Student: This site on bacterial shikimate kinase mixes greasy patches with arginines and lysines. How does a minibinder cover the first while satisfying the charges of the second?

The target is MPQCLPARISLIGFMGSGKSTVGRLLAERIGYRFLDLDEIIESEAGKPVREIFATYGEEDFRRQETKELYSLTGRDKLVVATGGGAPIRMENRAFFKDESLTVYLEVSFKEFLKRTGSDEARPLLKLPPKKLKALYEKRLSVYRALGRLIMTGCKSPENITEEIISLLGAGC

The starting binder is MTEREKFEEVLIEFLDAAEEYLGLDSDDGLELTKDFAKDQGLKYETLTYEELERVFNDFRRSIGISR

Co-folded model of the target and the binder:
């Protein structure tokens, strides 16, 4: 049976959008390997991303992020999850446009607020809503430009995976 | 502890808190750190340890965490 699958599939979106869970399920379903870009970077550095930021700075992390991302271009049958900032960096955009089929797993702003504890009553949090909305909107426009949109609200990881597989089959 | 080591510790604490309380990964947490510094008229790139500690205190107050 001929296979019309792309060499690499990238999952982008906010933390908690299901990138890792869905990415692992997808890879299992289509016989691909699952990779998490931040885990690769952490393994190489021997420390978590927050410590890389604190110790070596943001610029060093971003250079390593770009290096690891483009190291994937010679490898096939990958499902790749990336950190939220990887698609934002201009140097990385050609990878998401040209070197993978990129899927954006979107959480709504309302669900984003719930996850941040800024939901309806917000009685315990005093973070200005405009900071959260600005952060969300800054990322949203880039993610939608780079990836095929799948809304994640009220869907199981299995249902989201089925939507991605349907997307891949449509390209045959 | 050196001033650099103190700075690193507070930044790690800030990013951990942003993830724990707001569900933000380190990328988003760092953007939030920069935004809080800007509110105090500070540039993240030149923050001292004392300035970062004040920025973190503002963050903690904004999310309802008191010592």
């Amino acid at each position: 049976m001929p296979q019309c699958l792309p060499a690499r599939i990238s999952l982008i979106g906010f933390m908690g959008s299901g990138k890792s869970t869905v990415g692992r399920l997808l890879a299992e379903r289509i016989g691909y390997r699952f990779l998490d870009l931040d885990e690769i970077i952490e393994s190489e550095a021997g420390k978590p991303v927050r410590e890389i930021f604190a110790t070596y700075g943001e610029e060093d992390f971003r250079r390593q992020e770009t290096k690891e991302l483009y190291s994937l271009t010679g490898r096939d049958k990958l499902v790749v999850a990336t950190g939220g900032g990887a698609p934002i960096r201009m140097e990385n955009r050609a990878f998401f446009k040209d070197e993978s089929l990129t899927v954006y797993l979107e959480v709504s702003f309302k669900e984003f607020l719930k996850r941040t504890g800024s939901d309806e009553a917000r009685p315990l949090l005093k973070l200005p809503p405009k900071k959260l909305k600005a952060l969300y909107e800054k990322r949203l426009s880039v993610y939608r430009a780079l990836g095929r949109l799948i809304m994640t609200g009220c869907k199981s990881p299995e249902n989201i995976t089925e939507e991605i597989i349907s997307l891949l089959g449509a390209g045959c | 502890m050196t001033e650099r080591e103190k700075f690193e510790e507070v930044l790690i604490e800030f990013l951990d808190a942003a993830e724990e309380y707001l569900g933000l990964d380190s990328d988003d947490g760092l953007e939030l750190t920069k935004d809080f510094a800007k509110d105090q008229g500070l540039k993240y790139e030149t923050l001292t340890y004392e300035e970062l500690e004040r920025v973190f205190n503002d963050f903690r107050r904004s999310i309802g965490i008191s010592r």

Tutor: Take it one step at a time. Every swap is in the binder, and the residues it touches are the target's. All structures and binding effects here are model predictions, so experiments might show something different.

Student: First come R4Q, S26P and D35E. Arg4 grazes target Thr55, Ser26 rests against Val49, Arg50 and Phe53, and Asp35 forms a salt bridge with Lys131. What happens to binding?

Tutor: It is predicted to become much weaker, with no reliable pose. Proline may distort the start of helix 2, though any of the three could be responsible. The starting design stays.

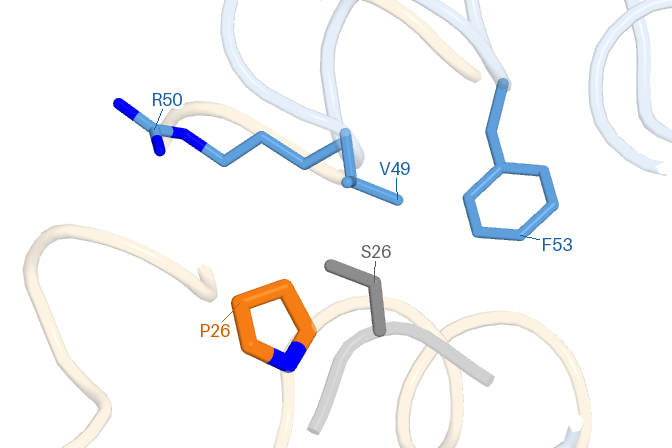
S26P overlaid on the earlier pose near Val49, Arg50 and Phe53, with the old side chain gray, the new orange and the target's residues blue. Only one of the repeated predictions is pictured each time, with dashes for its possible hydrogen bonds; the text follows the consensus of the predictions, so the two can differ.

Student: Next are E19G, L22H and L30F. Glu19 touches target Met15, Leu22 touches Thr116, and Leu30 lies on Phe53 and Glu58. Does affinity go up or down?

Tutor: Far down, the model says, and it cannot place the binder confidently. Glycine may loosen helix 1, while histidine makes a greasy contact more polar.

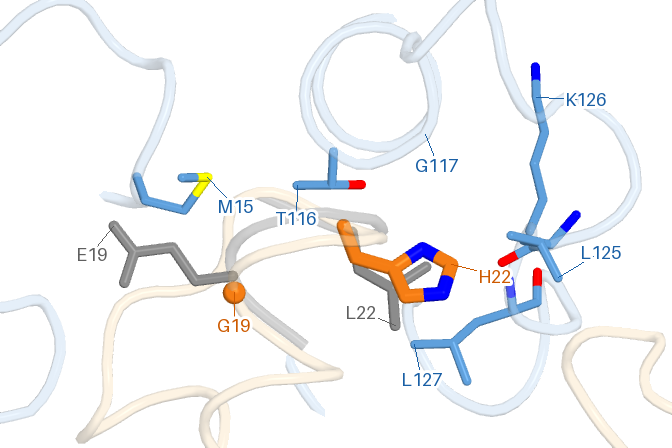
L22H and E19G, with target Met15, Thr116 and Leu125.

Student: Do E8D, D27G and D28N make a better binder? Glu8 lies on target Ala54 and Thr55. Asp27 pairs with Arg62 and hydrogen-bonds to the Gly85 backbone, close to acidic Glu65. Asp28 touches Leu135 and pairs with Arg139.

Tutor: No, a much poorer one in prediction, without a dependable pose. Removing two acids that pair with arginines may be costly, but the shortened side chain at position 8 could matter too.

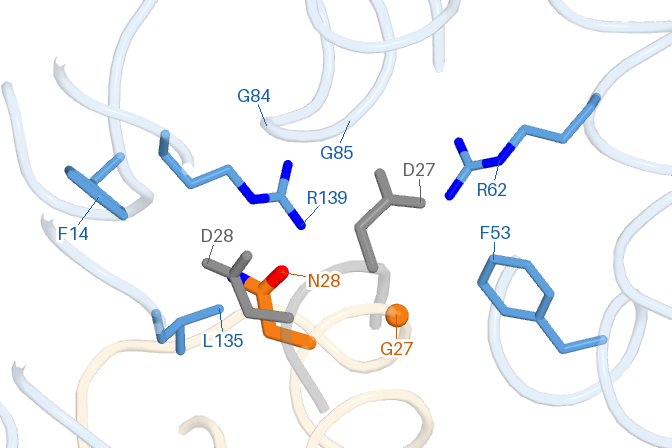
D27G and D28N overlaid on the earlier pose near target Arg62, Gly85 and Arg139.

Student: What follows from S26A, F36Y and S62E? Ser26 sits against target Val49, Arg50 and Phe53, Phe36 against Lys131, and Ser62 skims Lys126 and Leu127.

Tutor: Predicted binding becomes stronger, and all three carry forward. Ala26 and Tyr36 keep the old contacts, Glu62 reaches target Pro129, and binder Asp27 gains a salt bridge to Arg139. Alanine plausibly suits both the helix and its largely nonpolar neighbours, but the credit is shared.

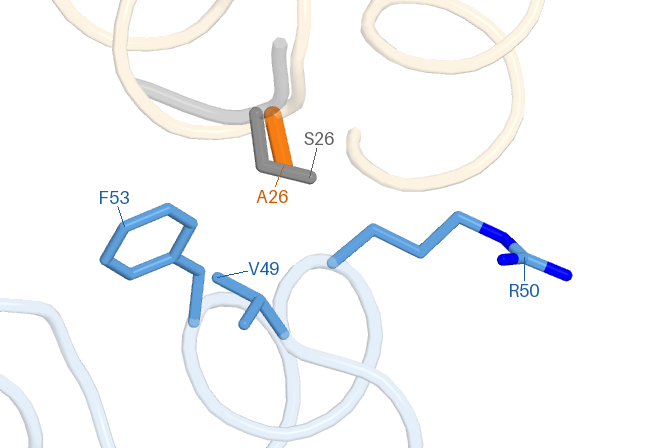
S26A beside target Val49, Arg50 and Phe53.

Student: Now I12W, L32W and D35M. Ile12 touches target Ala54, while Leu32 and Asp35 lie along Lys131. Up or down?

Tutor: Sharply down in the model, with no trustworthy pose. Two tryptophans may be more than these spaces can hold.

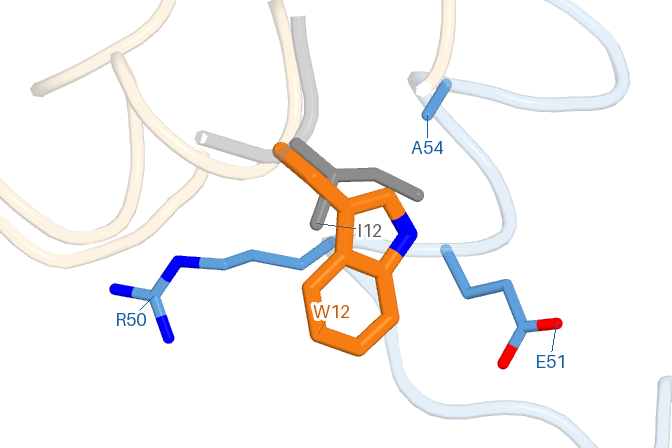
I12W beside target Arg50, Glu51 and Ala54.

Student: Do Y21H, L30Q and E31V beat the best design so far? Tyr21 brushes target Thr116 and Gly117, Leu30 covers Phe53 and Glu58, and Glu31 touches Leu135.

Tutor: No, the predicted binding is poorer. His21 remains peripheral and Val31 keeps Leu135, but Gln30 loses Phe53 and only grazes Glu58. Uncovering that aromatic ring is a likely cost.

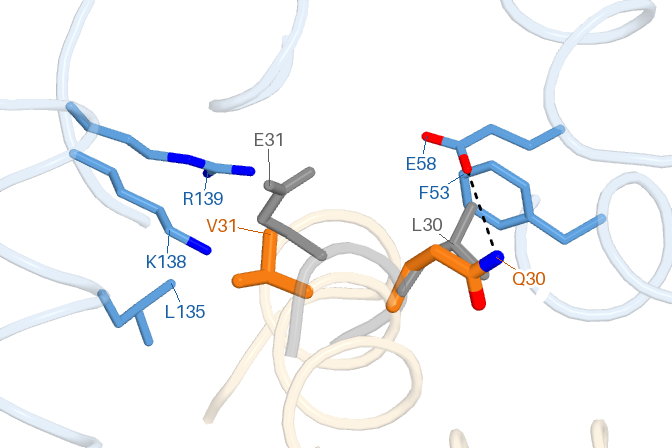
E31V and L30Q, with target Phe53, Glu58 and Leu135.

Student: What about D25I, D28M and D39E? Asp25, in the loop, touches target Met15. Asp28 meets Phe14, Leu135 and Arg139, and Asp39 pairs with Lys131.

Tutor: Binding is expected to weaken greatly, and no convincing pose emerges. Putting two greasy side chains into a positively charged region may be the trouble.

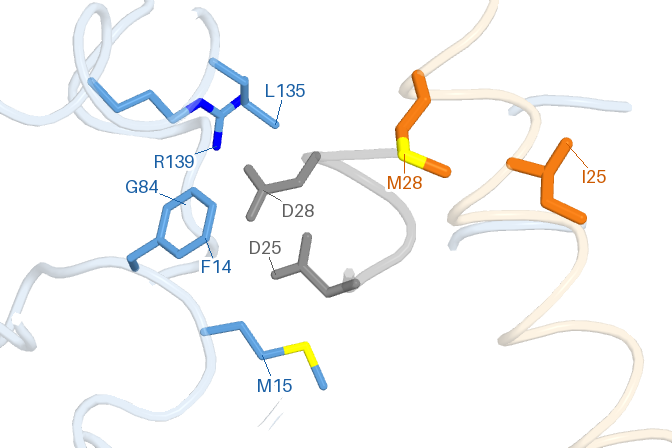
D28M and D25I overlaid on the earlier pose near target Phe14, Met15 and Arg139.

Student: Which way do D27S and D28G push affinity? Asp27 bridges target Arg62 and Arg139 and contacts Gly85, near Glu65. Asp28 lies on Phe14 and Leu135 and also pairs with Arg139.

Tutor: Up, by prediction, and both are kept. Ser27 hydrogen-bonds to both arginines, Gly28 hardly touches anything, and binder Asp25 and Glu31 now pair with Arg139. The swaps probably relieve crowding among acids and repulsion from Glu65. Unlike the earlier glycine at 27, serine keeps a polar group for the arginines.

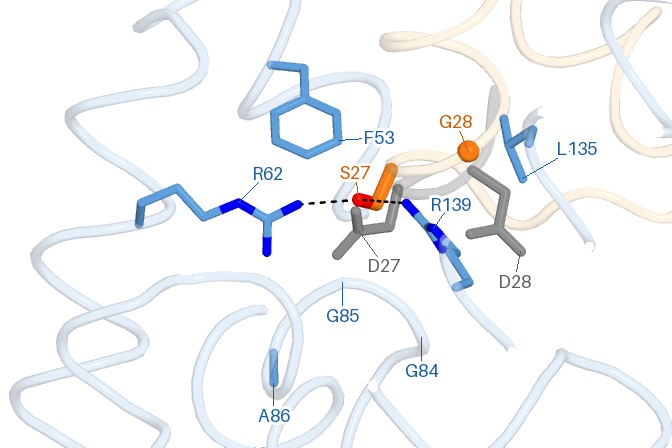
D27S and D28G, with target Arg62, Gly85 and Arg139.

Student: Is the version with E20N and L24Y better? Glu20 has no steady partner, and Leu24, in the loop, nestles against target Phe112 and Leu132.

Tutor: No, it is modelled as far poorer, with its position unresolved. I suspect tyrosine is too large or too polar for that patch, though losing Glu20 might also contribute.

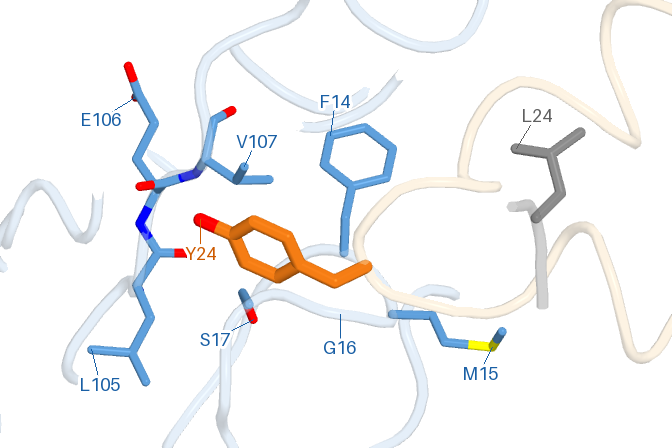
L24Y overlaid on the earlier pose near target Phe14, Met15 and Val107.

Student: Then come E8Q, I63N and S66P. Glu8 touches target Ala54, Ile63 lies on Leu125 and Pro129, and Ser66 has no lasting contact. What is the consequence?

Tutor: Computed binding becomes stronger, so this is the best design so far. Gln8 adds a hydrogen bond to the Ala54 backbone, while Asn63 and Pro66 have no steady partners. An amide can donate a hydrogen bond where a carboxylate cannot, which may help. The contacts don't show why giving up Ile63 is tolerated.

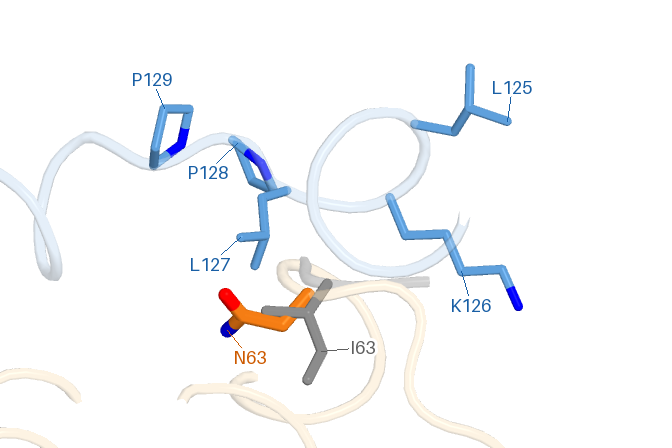
I63N near target Leu125 and Pro129.

Student: Take L15R, E31I and L32F. Leu15 lies on target Arg50 and Phe53. Glu31 touches Leu135 and pairs with Lys138 and Arg139, and Leu32 touches Lys131 and Leu135. Up or down?

Tutor: Steeply down in prediction, with no credible pose. Arg15 would bring a positive charge beside Arg50, and Ile31 cannot form salt bridges. Either could hurt.

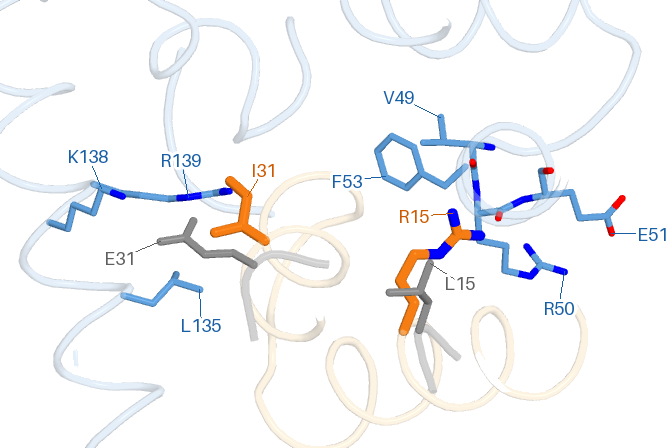
E31I and L15R overlaid on the earlier pose near target Arg50, Phe53, Lys138 and Arg139.

Student: Are L15V, D16Y and L30F an improvement? Leu15 and Leu30 both touch target Phe53, and Asp16 pairs with Arg50.

Tutor: No, predicted binding is much poorer. Val15 no longer reaches Phe53, and Tyr16 touches Arg50 without the salt bridge, which binder Glu19 takes over. Phe30 keeps its contacts, but binder Glu19 and Asp25 leave Met15. The lost packing probably outweighs the replacement bridge.

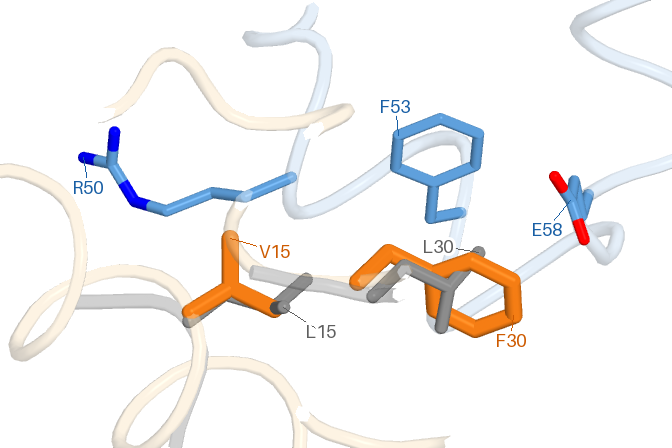
L30F and L15V, with target Arg50, Phe53 and Glu58.

Student: What do G28A and L32I do? Gly28 just skims target Leu135 and Arg139, and Leu32 rests on Lys131 and Leu135.

Tutor: Binding becomes weaker in the model. Both new residues keep the same partners, so the contacts don't explain it. Perhaps an added methyl or an altered branch spoils a close fit.

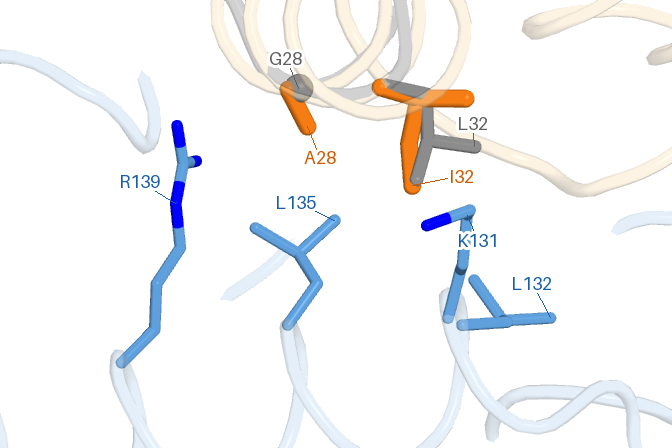
L32I and G28A, with target Lys131, Leu135 and Arg139.

Student: With E19F and N63K, where does affinity go? Glu19 touches target Met15, and Asn63 has no regular partner.

Tutor: A long way down, as predicted, and the pose becomes uncertain. The pair removes an acid and adds a base, which may suit this positive surface poorly. The ring could also be too bulky.

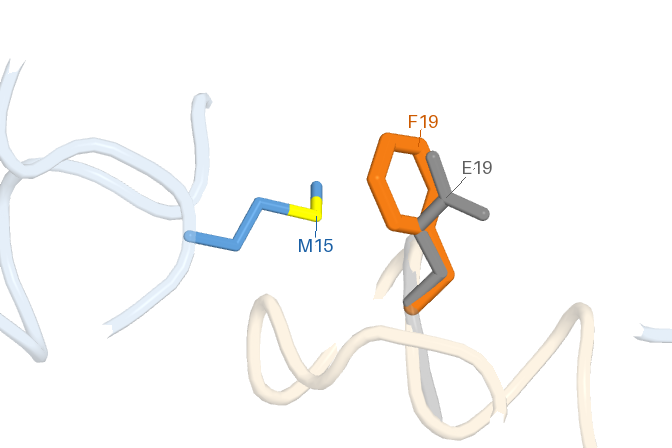
E19F overlaid on the earlier pose beside target Met15.

Student: Do Q8F and G28E give a better binder? Gln8 hydrogen-bonds to the backbone of target Ala54, and Gly28 sits lightly by Leu135 and Arg139.

Tutor: No, a far poorer one is expected. Phe8 lies on Ala54 and Thr55 without the hydrogen bond. Glu28 reaches Phe14 and pairs with Arg115, but binder Leu15 loses Phe53, Leu22 loses Leu132, and Asp25 loses Arg139. The new contacts seem to come at the price of shifting the binder.

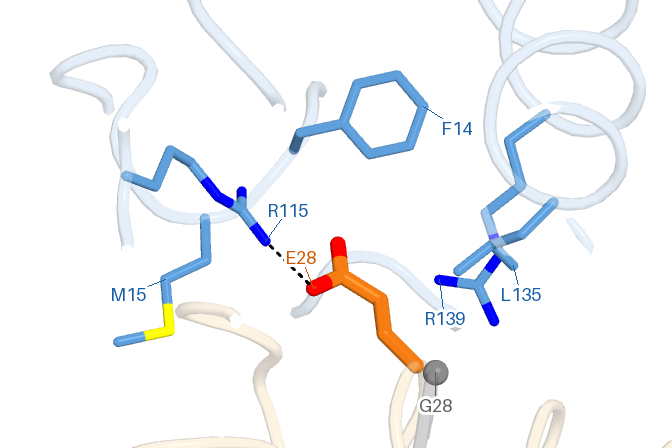
G28E, with target Phe14, Arg115 and Arg139.

Student: How do Q8M, E20R and E62L affect binding? Gln8 holds target Ala54, Glu20 brushes Thr116, and Glu62 now has no steady contact.

Tutor: Predicted binding becomes much weaker. Met8 touches Ala54 and Thr55 but drops the hydrogen bond, Arg20 and Leu62 add little, and binder Asp16 loses Arg50. Both the lost polar contacts and the more positive charge may count.

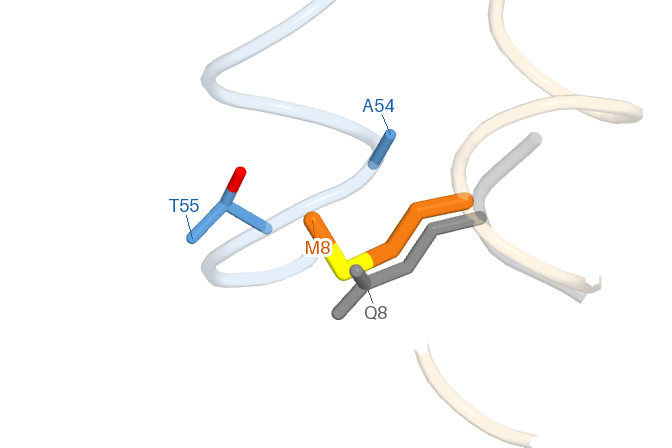
Q8M beside target Ala54 and Thr55.

Student: Consider Q8T, L15A and L24F. Gln8 bonds to target Ala54, Leu15 covers Arg50 and Phe53, and Leu24 meets Phe112 and Leu132. Up or down?

Tutor: Far down, according to the model. Phe24 adds Phe14 and Leu135 to its partners, but Thr8 lacks the hydrogen bond and Ala15 falls short of Phe53. Extra packing in the loop apparently cannot offset those losses, if it helps at all.

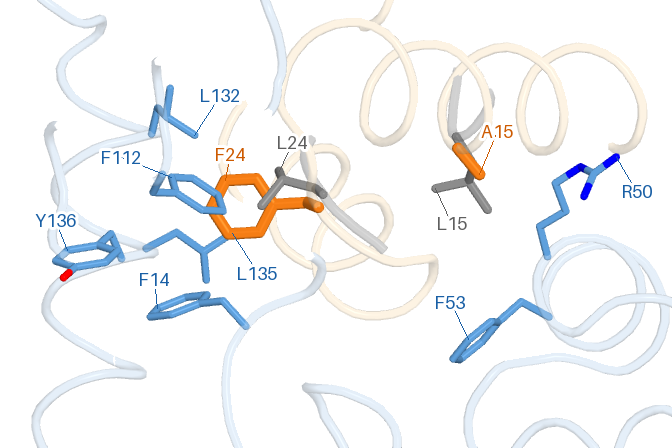
L24F and L15A, with target Phe53, Phe112, Leu132 and Leu135.

Student: Do Y21L and L32V improve on the best design so far? Tyr21 grazes target Thr116, Ser118 and Arg122, and Leu32 lies on Lys131 and Leu135.

Tutor: No, the prediction is much poorer. Leu21 gains packing and a backbone hydrogen bond with Arg122, but Val32 loses Lys131 and scarcely reaches Leu135, and binder Leu24 leaves Phe112. Valine is probably too short here.

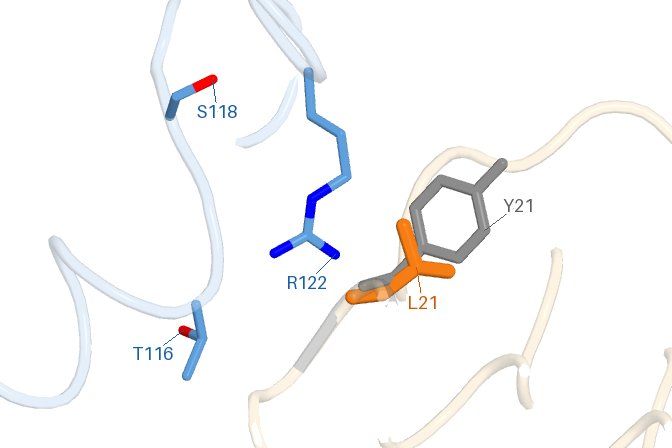
Y21L, with target Thr116, Ser118 and Arg122.

Student: And the effect of L11Y and E31L? Leu11 touches target Ala54, while Glu31 lies on Leu135 and pairs with Lys138 and Arg139.

Tutor: Binding is computed to be much weaker. Tyr11 adds Phe53 and Leu31 keeps Leu135, but both salt bridges go, which is the likeliest cause.

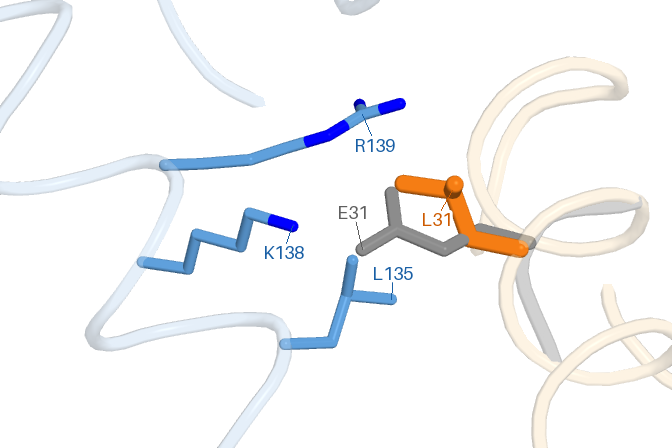
E31L, with target Leu135, Lys138 and Arg139.

Student: Which design is best overall?

Tutor: The one carrying E8Q, S26A, D27S, D28G, F36Y, S62E, I63N and S66P. It is predicted to bind far better than the start, with a confidently modelled interface.

Its sequence is MTEREKFQEVLIEFLDAAEEYLGLDASGGLELTKDYAKDQGLKYETLTYEELERVFNDFRRENGIPR

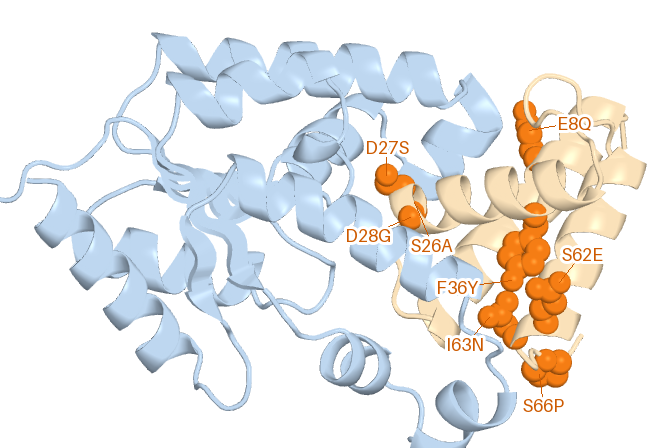
The final complex, with the target pale blue, the binder pale orange and the side chains that differ from the start as orange spheres.

Student: So what does this target want from a binder?

Tutor: Swaps always came in groups, so each preference is an inference. The predictions favor a snug nonpolar core: binder Leu15, Ala26 and Leu30 around target Phe53, Leu24 against Phe112 and Leu132, and Leu32 against Lys131 and Leu135.

They also favor well-placed acids, with binder Asp16 facing target Arg50, Asp25 and Glu31 sharing Arg139, Glu31 reaching Lys138, and Asp39 facing Lys131. Among the acids near Arg139, small neutral residues fare best: serine at 27 to hydrogen-bond with the arginines, and glycine at 28 to leave room. Glutamine at 8 suits the backbone of target Ala54.

They argue against shortening the core leucines or replacing them with aromatic rings, making position 31 greasy, enlarging position 28, and adding positive charge. New contacts seem to be worth little when they displace the ones that hold the binder in place.